# Designing a minibinder for a YCII-related domain protein

The target is a YCII-related domain protein from Actinomycetes.

Target sequence: MSSYLLSVYNPAGSHEREFGPYPNAADMEAAFARTAEFNEFLQNSGTLVFAAGLSAPTLGVTVAPDGALIDGPAFHAESYLGGFWIIRAADFDVATRIAAQAAVACGGKVEVRQMESPED

Starting binder sequence: SERREKLELELAGYYIMRQRAKGVVERYRRKKAAADNGDGEAPSDESERAYRVALATLEKIEELERALAS

All structures and binding outcomes here are computational estimates, and none has been measured.

## The binder's first helix

What does I16S/M17L/A21P/R27Q do to the starting design, the initial baseline? Binder Ile16 packs against target Ala52, Gly83, Phe84 and Trp85, Met17 against Phe32 and Thr35, and Ala21 against Phe32. Binder Arg27 hydrogen-bonds to the backbone of target His15 and Arg17.

Predicted binding is weaker. Ser16 reaches only target Trp85 and Gln27 bonds to the backbone of Glu16 instead, while Leu17 and Pro21 keep the old contacts. Lost hydrophobic packing at position 16 is one plausible cost.

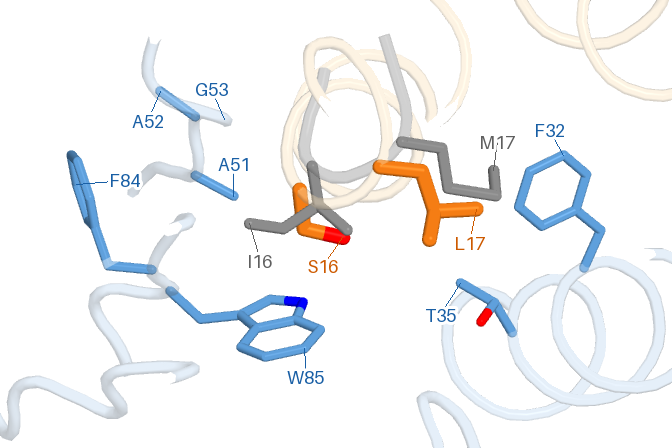
I16S and M17L near target Phe32, Thr35 and Trp85, with old side chains gray, new ones orange and target residues blue. The close-ups each come from a single predicted structure, whose polar contacts are dashed; the text goes by what most predictions agree on, which may be fewer bonds.

How does E10N/Y14L/M17N/V24L fare? Binder Glu10 grazes target Gln43, and Tyr14 grazes Ala36 and Asn39. Binder Met17 covers target Phe32 and Thr35, and Val24 rests on Met28.

Predicted affinity is far lower, and no reliable complex emerges. Polar Asn17 may be a poor cover for an aromatic ring, though the other mutations could share the blame.

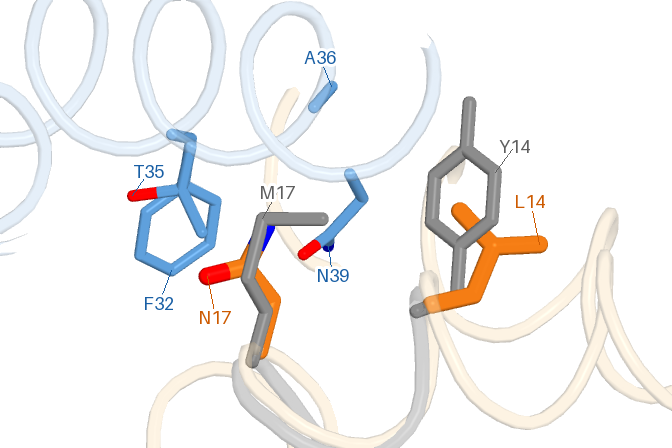
M17N and Y14L beside target Phe32, Thr35, Ala36 and Asn39.

## The second helix and the target's helical face

What follows from V53T, where the binder's valine packs against target Met28, Glu29 and Phe32?

Predicted binding is essentially unchanged, and Val53 stays. Threonine touches the same residues, probably because it shares valine's size and branched shape.

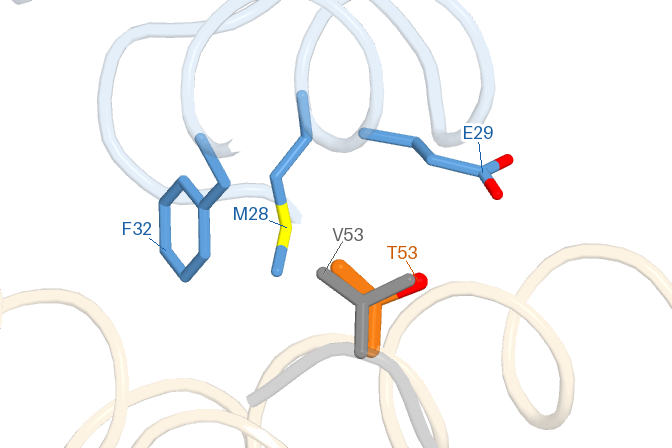
V53T against target Met28, Glu29 and Phe32.

What about E10D/S44D/R49I/A54S? Binder Arg49 forms a salt bridge with target Glu29 and lies against Ala25 and Ala26. The binder's Glu10, Ser44 and Ala54 only brush the target, at Gln43, Glu18 and the Met28/Phe32 pair respectively.

This design is predicted to destabilize the complex severely, leaving its geometry uncertain. Isoleucine cannot form the salt bridge, and Asp44 would bring negative charge near target Glu18. Either could contribute.

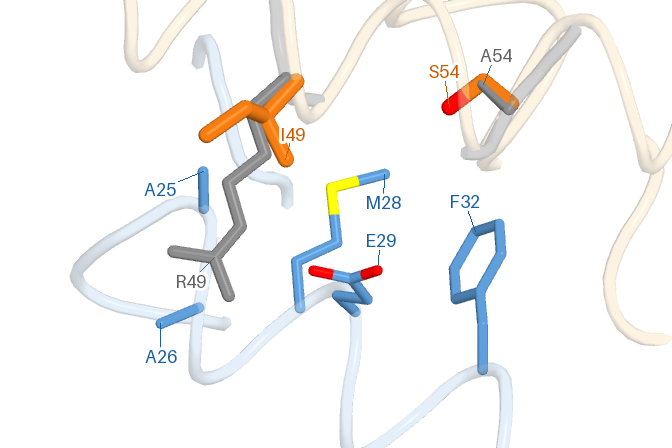
R49I and A54S near target Ala25, Ala26, Met28, Glu29 and Phe32.

## Contacts around target Pro21 and Met28

How does the complex respond to R20I? Binder Arg20 hydrogen-bonds to target Asn10 and Tyr22 and packs against Pro21 and Tyr22.

Predicted binding is much stronger, and this design becomes the baseline. Ile20 gives up the hydrogen bonds and nestles against target Pro21 and Phe32, while binder Leu9 picks up target Val49. Between these nonpolar rings, a compact hydrophobic group likely fits better than a charge that must shed its water.

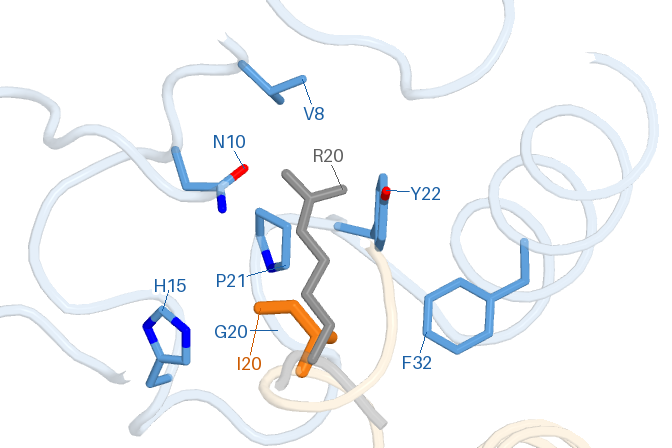
R20I among target Asn10, Pro21, Tyr22 and Phe32.

What is the effect of E10D/E46G/R49I/A50L? Binder Glu10 skims target Gln43, and Arg49 pairs with Glu29. Binder Glu46 packs on target Phe19 and Ala25 and bonds to the Ala25 backbone, while Ala50 sits against Phe19, Ala25 and Met28.

The mutations are expected to reduce affinity sharply, and the binder finds no dependable placement. Glycine removes the side chain at 46, isoleucine forfeits the salt bridge, and leucine may crowd alanine's space.

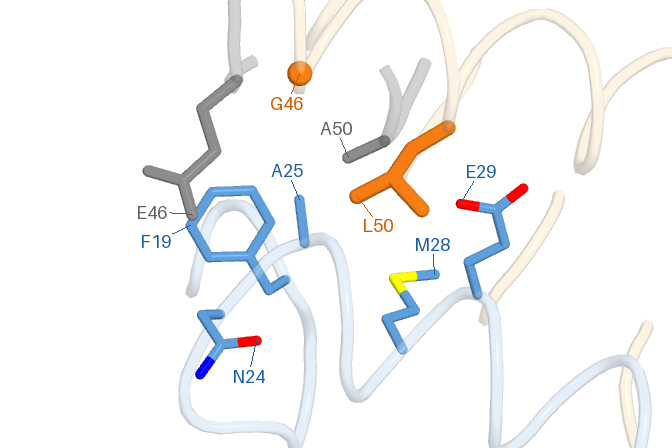
A50L and E46G near target Phe19, Ala25 and Met28.

Where does I20E/K31R lead? Binder Ile20 lies against target Pro21 and Phe32, while Lys31 has no lasting target contact.

Predicted affinity is lower. Glu20 hydrogen-bonds to target Asn10 and still touches Pro21, but leaves Phe32. Since Arg31 also makes no steady contact, position 20 is the likelier cause: neither charge tried there seems to suit it as well as isoleucine.

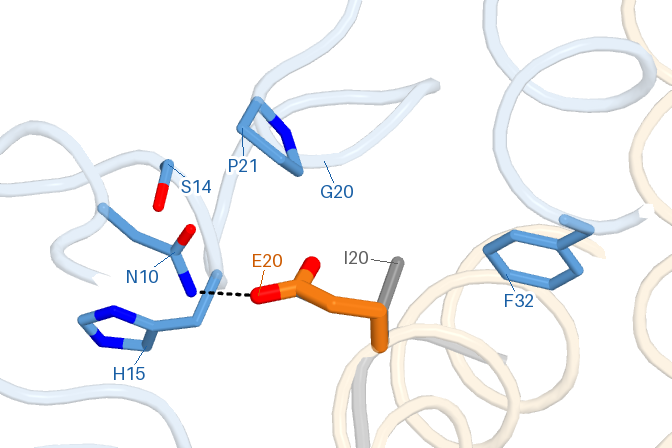
I20E near target Asn10, Pro21 and Phe32.

What happens with V53R/A54I? Binder Val53 fits against target Met28, Glu29 and Phe32, and Ala54 lightly touches Met28 and Phe32.

Predicted binding is far weaker, with no credible bound arrangement. Both replacements are larger, and since similarly sized threonine is tolerated at 53, crowding is a reasonable guess.

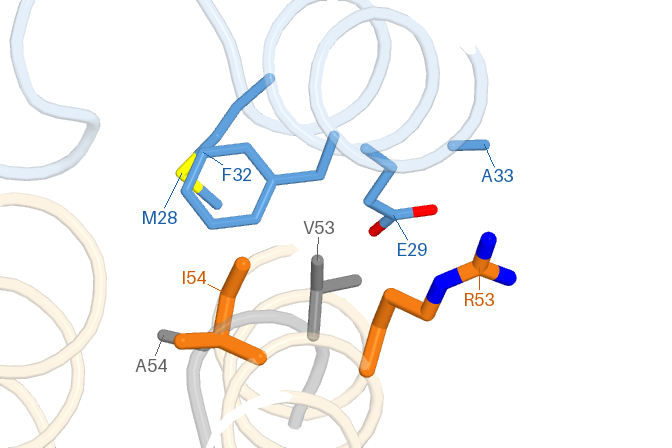
V53R and A54I beside target Met28, Glu29 and Phe32.

## The target's Glu18 loop and its neighbors

How does R27K/E46I/S47K/T57I compare with the baseline? Binder Arg27 bonds to the backbone of target His15 and Glu16, and Glu46 to that of Ala25. Binder Ser47 bonds to target Glu18, and Thr57 touches Phe32.

The design is predicted to destabilize the complex greatly. Binder Lys47 and Lys31 form salt bridges with target Glu18, and Ile57 keeps Phe32. However, Lys27 and Ile46 make no backbone hydrogen bonds, and binder Arg49 slips off target Ala25 and Ala26. The new charge pairs apparently cannot make up for those losses.

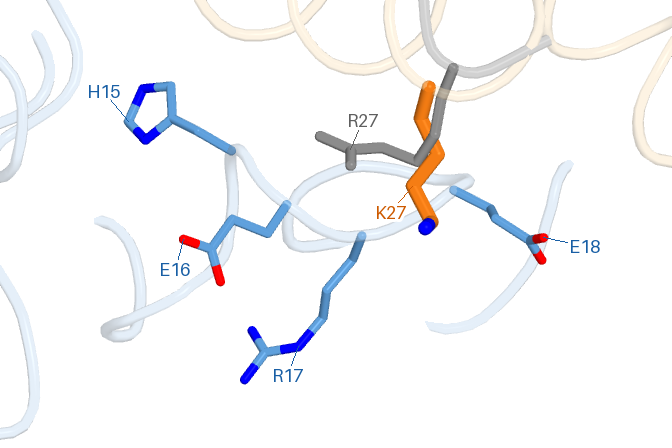
R27K along target His15, Glu16, Arg17 and Glu18.

What comes of G13Q/V24I/E46S/S47D? The backbone of binder Gly13 bonds to target Asn39, and Val24 packs on Phe19 and Met28. Binder Glu46 and Ser47 bond to target Ala25 and Glu18 respectively.

Predicted affinity falls steeply. Gln13 hydrogen-bonds to target Asn39 and Gln43, and Ile24 keeps valine's contacts. But Ser46 loses target Ala25, Asp47 sits near the like charge of Glu18, and binder Tyr15 loses its backbone bond to target Gly53. Repulsion and a displaced first helix may both play a part.

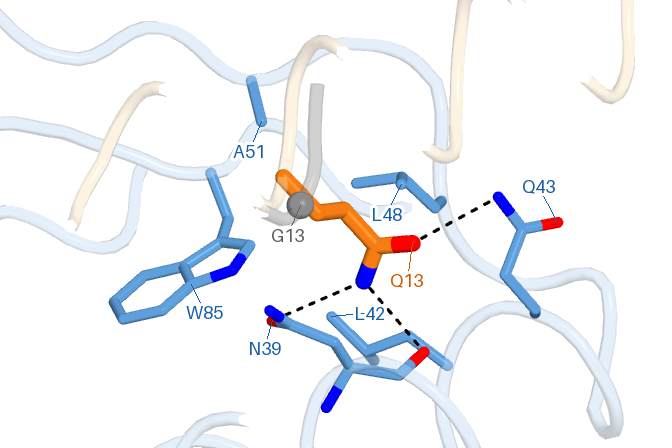
G13Q near target Asn39, Gln43 and Leu48.

What does A21D do, given that the binder's alanine rests on target Phe32?

On its own, it is expected to reduce affinity greatly. Asp21 still touches the ring, but binder Ile20 loses target Phe32, Ala50 loses Met28 and Leu9 loses Val49. A carboxylate is costly to bury against a hydrophobic surface, and it seems to unsettle the surrounding packing.

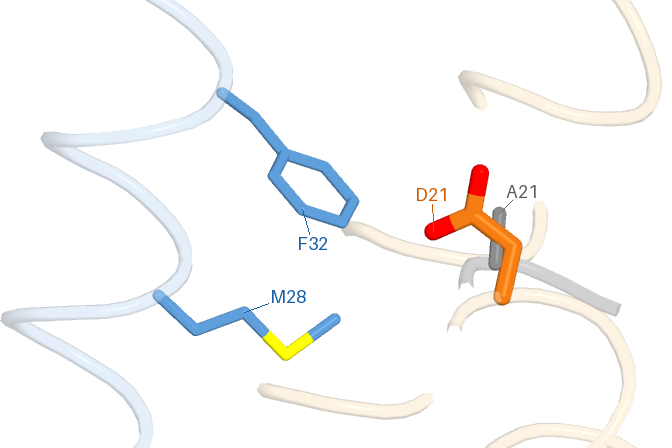
A21D beside target Met28 and Phe32.

And I20R/E46F? Binder Ile20 packs on target Pro21 and Phe32, and Glu46 contacts Phe19 and bonds to the Ala25 backbone.

Predicted binding is much weaker, and the model cannot place the binder with confidence. Restoring arginine presumably undoes the earlier gain. The starting design does dock with Arg20, however, so bulky Phe46, unable to form glutamate's hydrogen bond, probably adds to the damage.

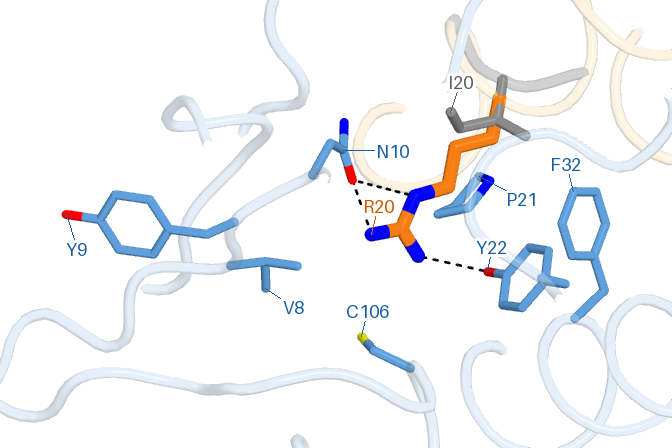
I20R among target Asn10, Pro21, Tyr22 and Phe32.

## The target's strand edge and the interface rim

What results from Y15K/T57N? Binder Tyr15 packs on target Ala52 and makes a backbone-to-backbone hydrogen bond with Gly53. Binder Thr57 touches target Phe32.

The pair is predicted to stabilize the complex and is carried into the baseline. Lys15 keeps the backbone bond but loses the Ala52 packing, and Asn57 still touches Phe32. These contacts do not explain the gain.

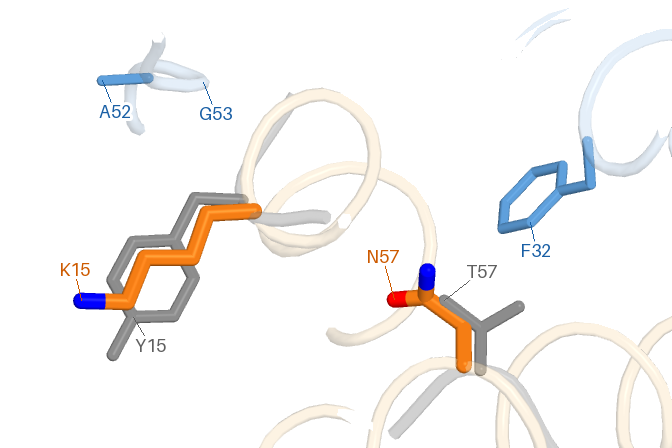
Y15K and T57N with target Phe32, Ala52 and Gly53.

How does the binder fare with L9F/A21K/E46A/A50K? Its Leu9 packs on target Gln43 and Leu48, and Ala21 on Phe32. Its Glu46 and Ala50 both meet target Phe19 and Ala25, with Ala50 also reaching Met28.

Predicted affinity is far lower, and no trustworthy complex is modelled. Long, charged lysines replace small alanines facing nonpolar surfaces, a likely mismatch, although the other mutations may matter too.

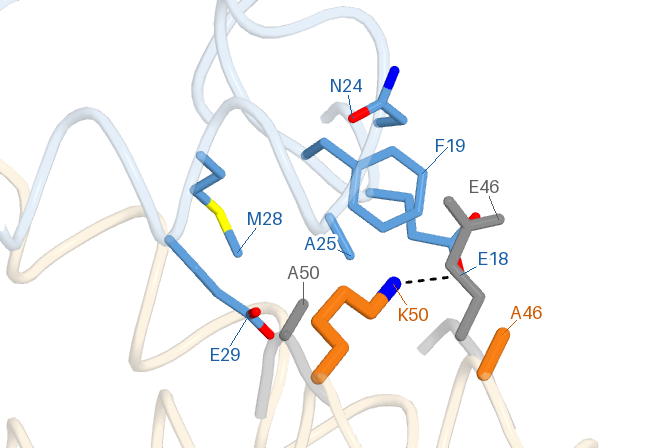
A50K and E46A near target Phe19, Ala25 and Met28.

What about K6R/A12G/M17P/Q19S? Binder Lys6 brushes target Gln43, and Ala12 packs on Ala51. Binder Met17 covers target Phe32 and Thr35, and Gln19 lies against Leu54 and Ser55.

This design is expected to enhance affinity and becomes the baseline. Ser19 hydrogen-bonds to target His15 and the Leu54 backbone, and the backbone of Arg6 bonds to Gln43. Pro17 keeps target Phe32, while Gly12 only skims the strand. Binder Tyr14 also gains target Ala36, and Ile20 gains Ser14. Smaller side chains may let the helix settle closer, but no mutation can be credited alone.

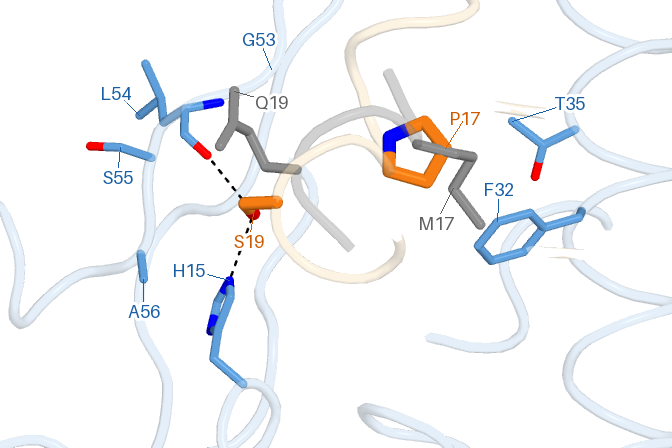
Q19S and M17P near target His15, Phe32, Thr35, Leu54 and Ser55.

What does K15Y change, now that binder Lys15 only grazes target Gly53?

Predicted binding is about the same, so lysine stays. Tyrosine is just as marginal a contact. This hints that the earlier gain owed more to T57N, though the surrounding sequence has since changed.

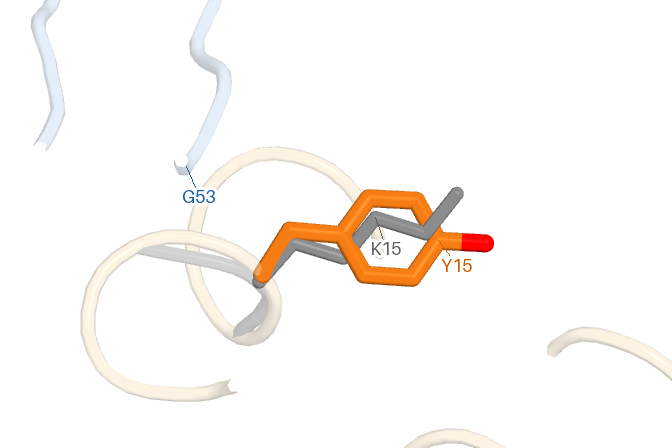
K15Y beside target Gly53.

How does E46Q turn out, where the binder's glutamate packs on target Phe19 and Ala25 and bonds to the Ala25 backbone?

Predicted affinity holds level, and Glu46 is retained. Glutamine preserves the Phe19 contact and the hydrogen bond, suggesting that reach and hydrogen bonding matter more here than charge.

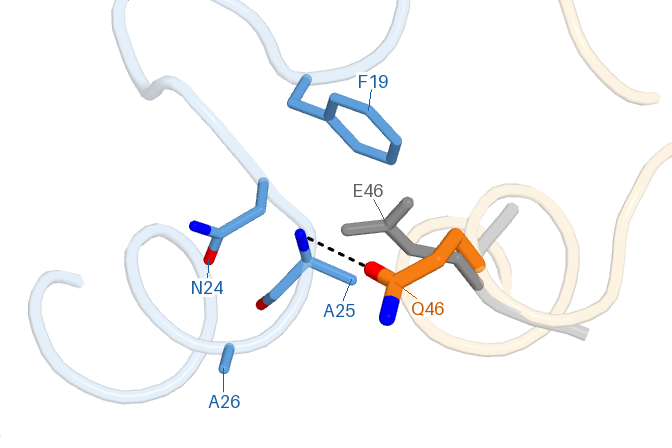
E46Q near target Phe19 and Ala25.

What is the effect of K15R, at the binder's glancing contact with target Gly53?

No real change in affinity is expected, and the baseline stands. Arginine hardly touches Gly53 either, so this side chain probably contributes little.

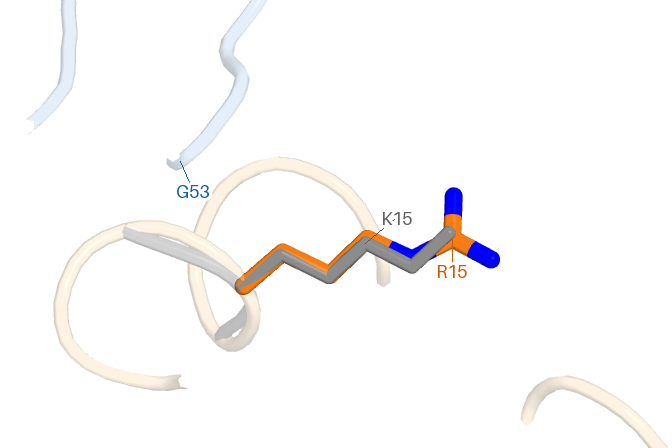
K15R beside target Gly53.

What follows from G12Q, where the binder's glycine skims target Ala51, Ala52 and Gly53?

Predicted binding is comparable, and Gly12 remains. Gln12 packs on target Phe50 and Ala51 and bonds to the Ala51 backbone, while binder Val24 loses target Phe19. The gains and losses may simply cancel.

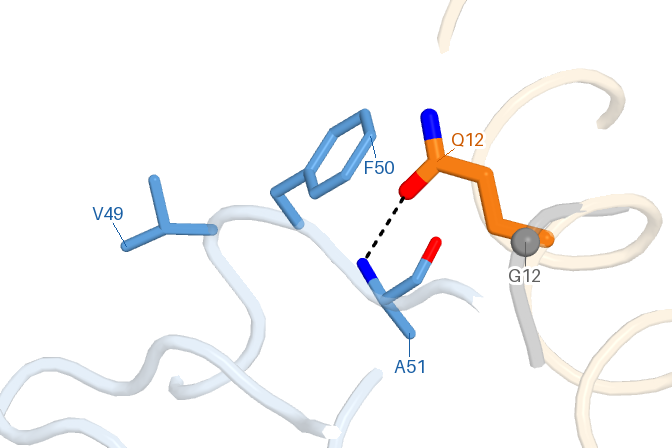
G12Q along target Val49, Phe50 and Ala51.

## What this target wants from a binder

The best design combines R20I, Y15K/T57N and K6R/A12G/M17P/Q19S. Its interface is modelled with confidence, and its predicted binding is far stronger than that of the starting design.

Best binder sequence: SERRERLELELGGYKIPRSIAKGVVERYRRKKAAADNGDGEAPSDESERAYRVALANLEKIEELERALAS

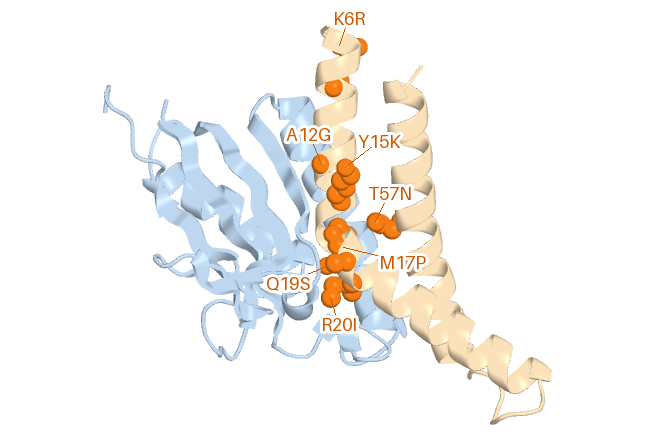
The whole final complex, with the target pale blue, the binder pale orange and side chains that differ from the start as orange spheres.

The predictions favor compact, uncharged side chains over target Phe19, Pro21, Met28 and Phe32. The clearest evidence is at binder position 20, where isoleucine outperforms arginine, and at 21, where alanine outperforms aspartate. Binder Val24, Ala50 and Val or Thr53 complete this patch, while Leu9 and Ile16 pack on target Leu48 and Trp85.

Around that core, the favored design has well-placed polar contacts. Binder Ser19 bonds to target His15 and Leu54, Arg27 to the backbone of His15 and Arg17, Glu46 (or Gln) to that of Ala25, and Ser47 to Glu18. Binder Arg49 pairs with target Glu29. Most of these are supported only by designs with several mutations. Binder positions 12 and 15 appear more permissive.

The predictions argue against charge at binder positions 20 and 21 and, less directly, against bulk at 50, 53 and 54, acids beside target Glu18, and giving up the polar contacts at 27, 46 and 49.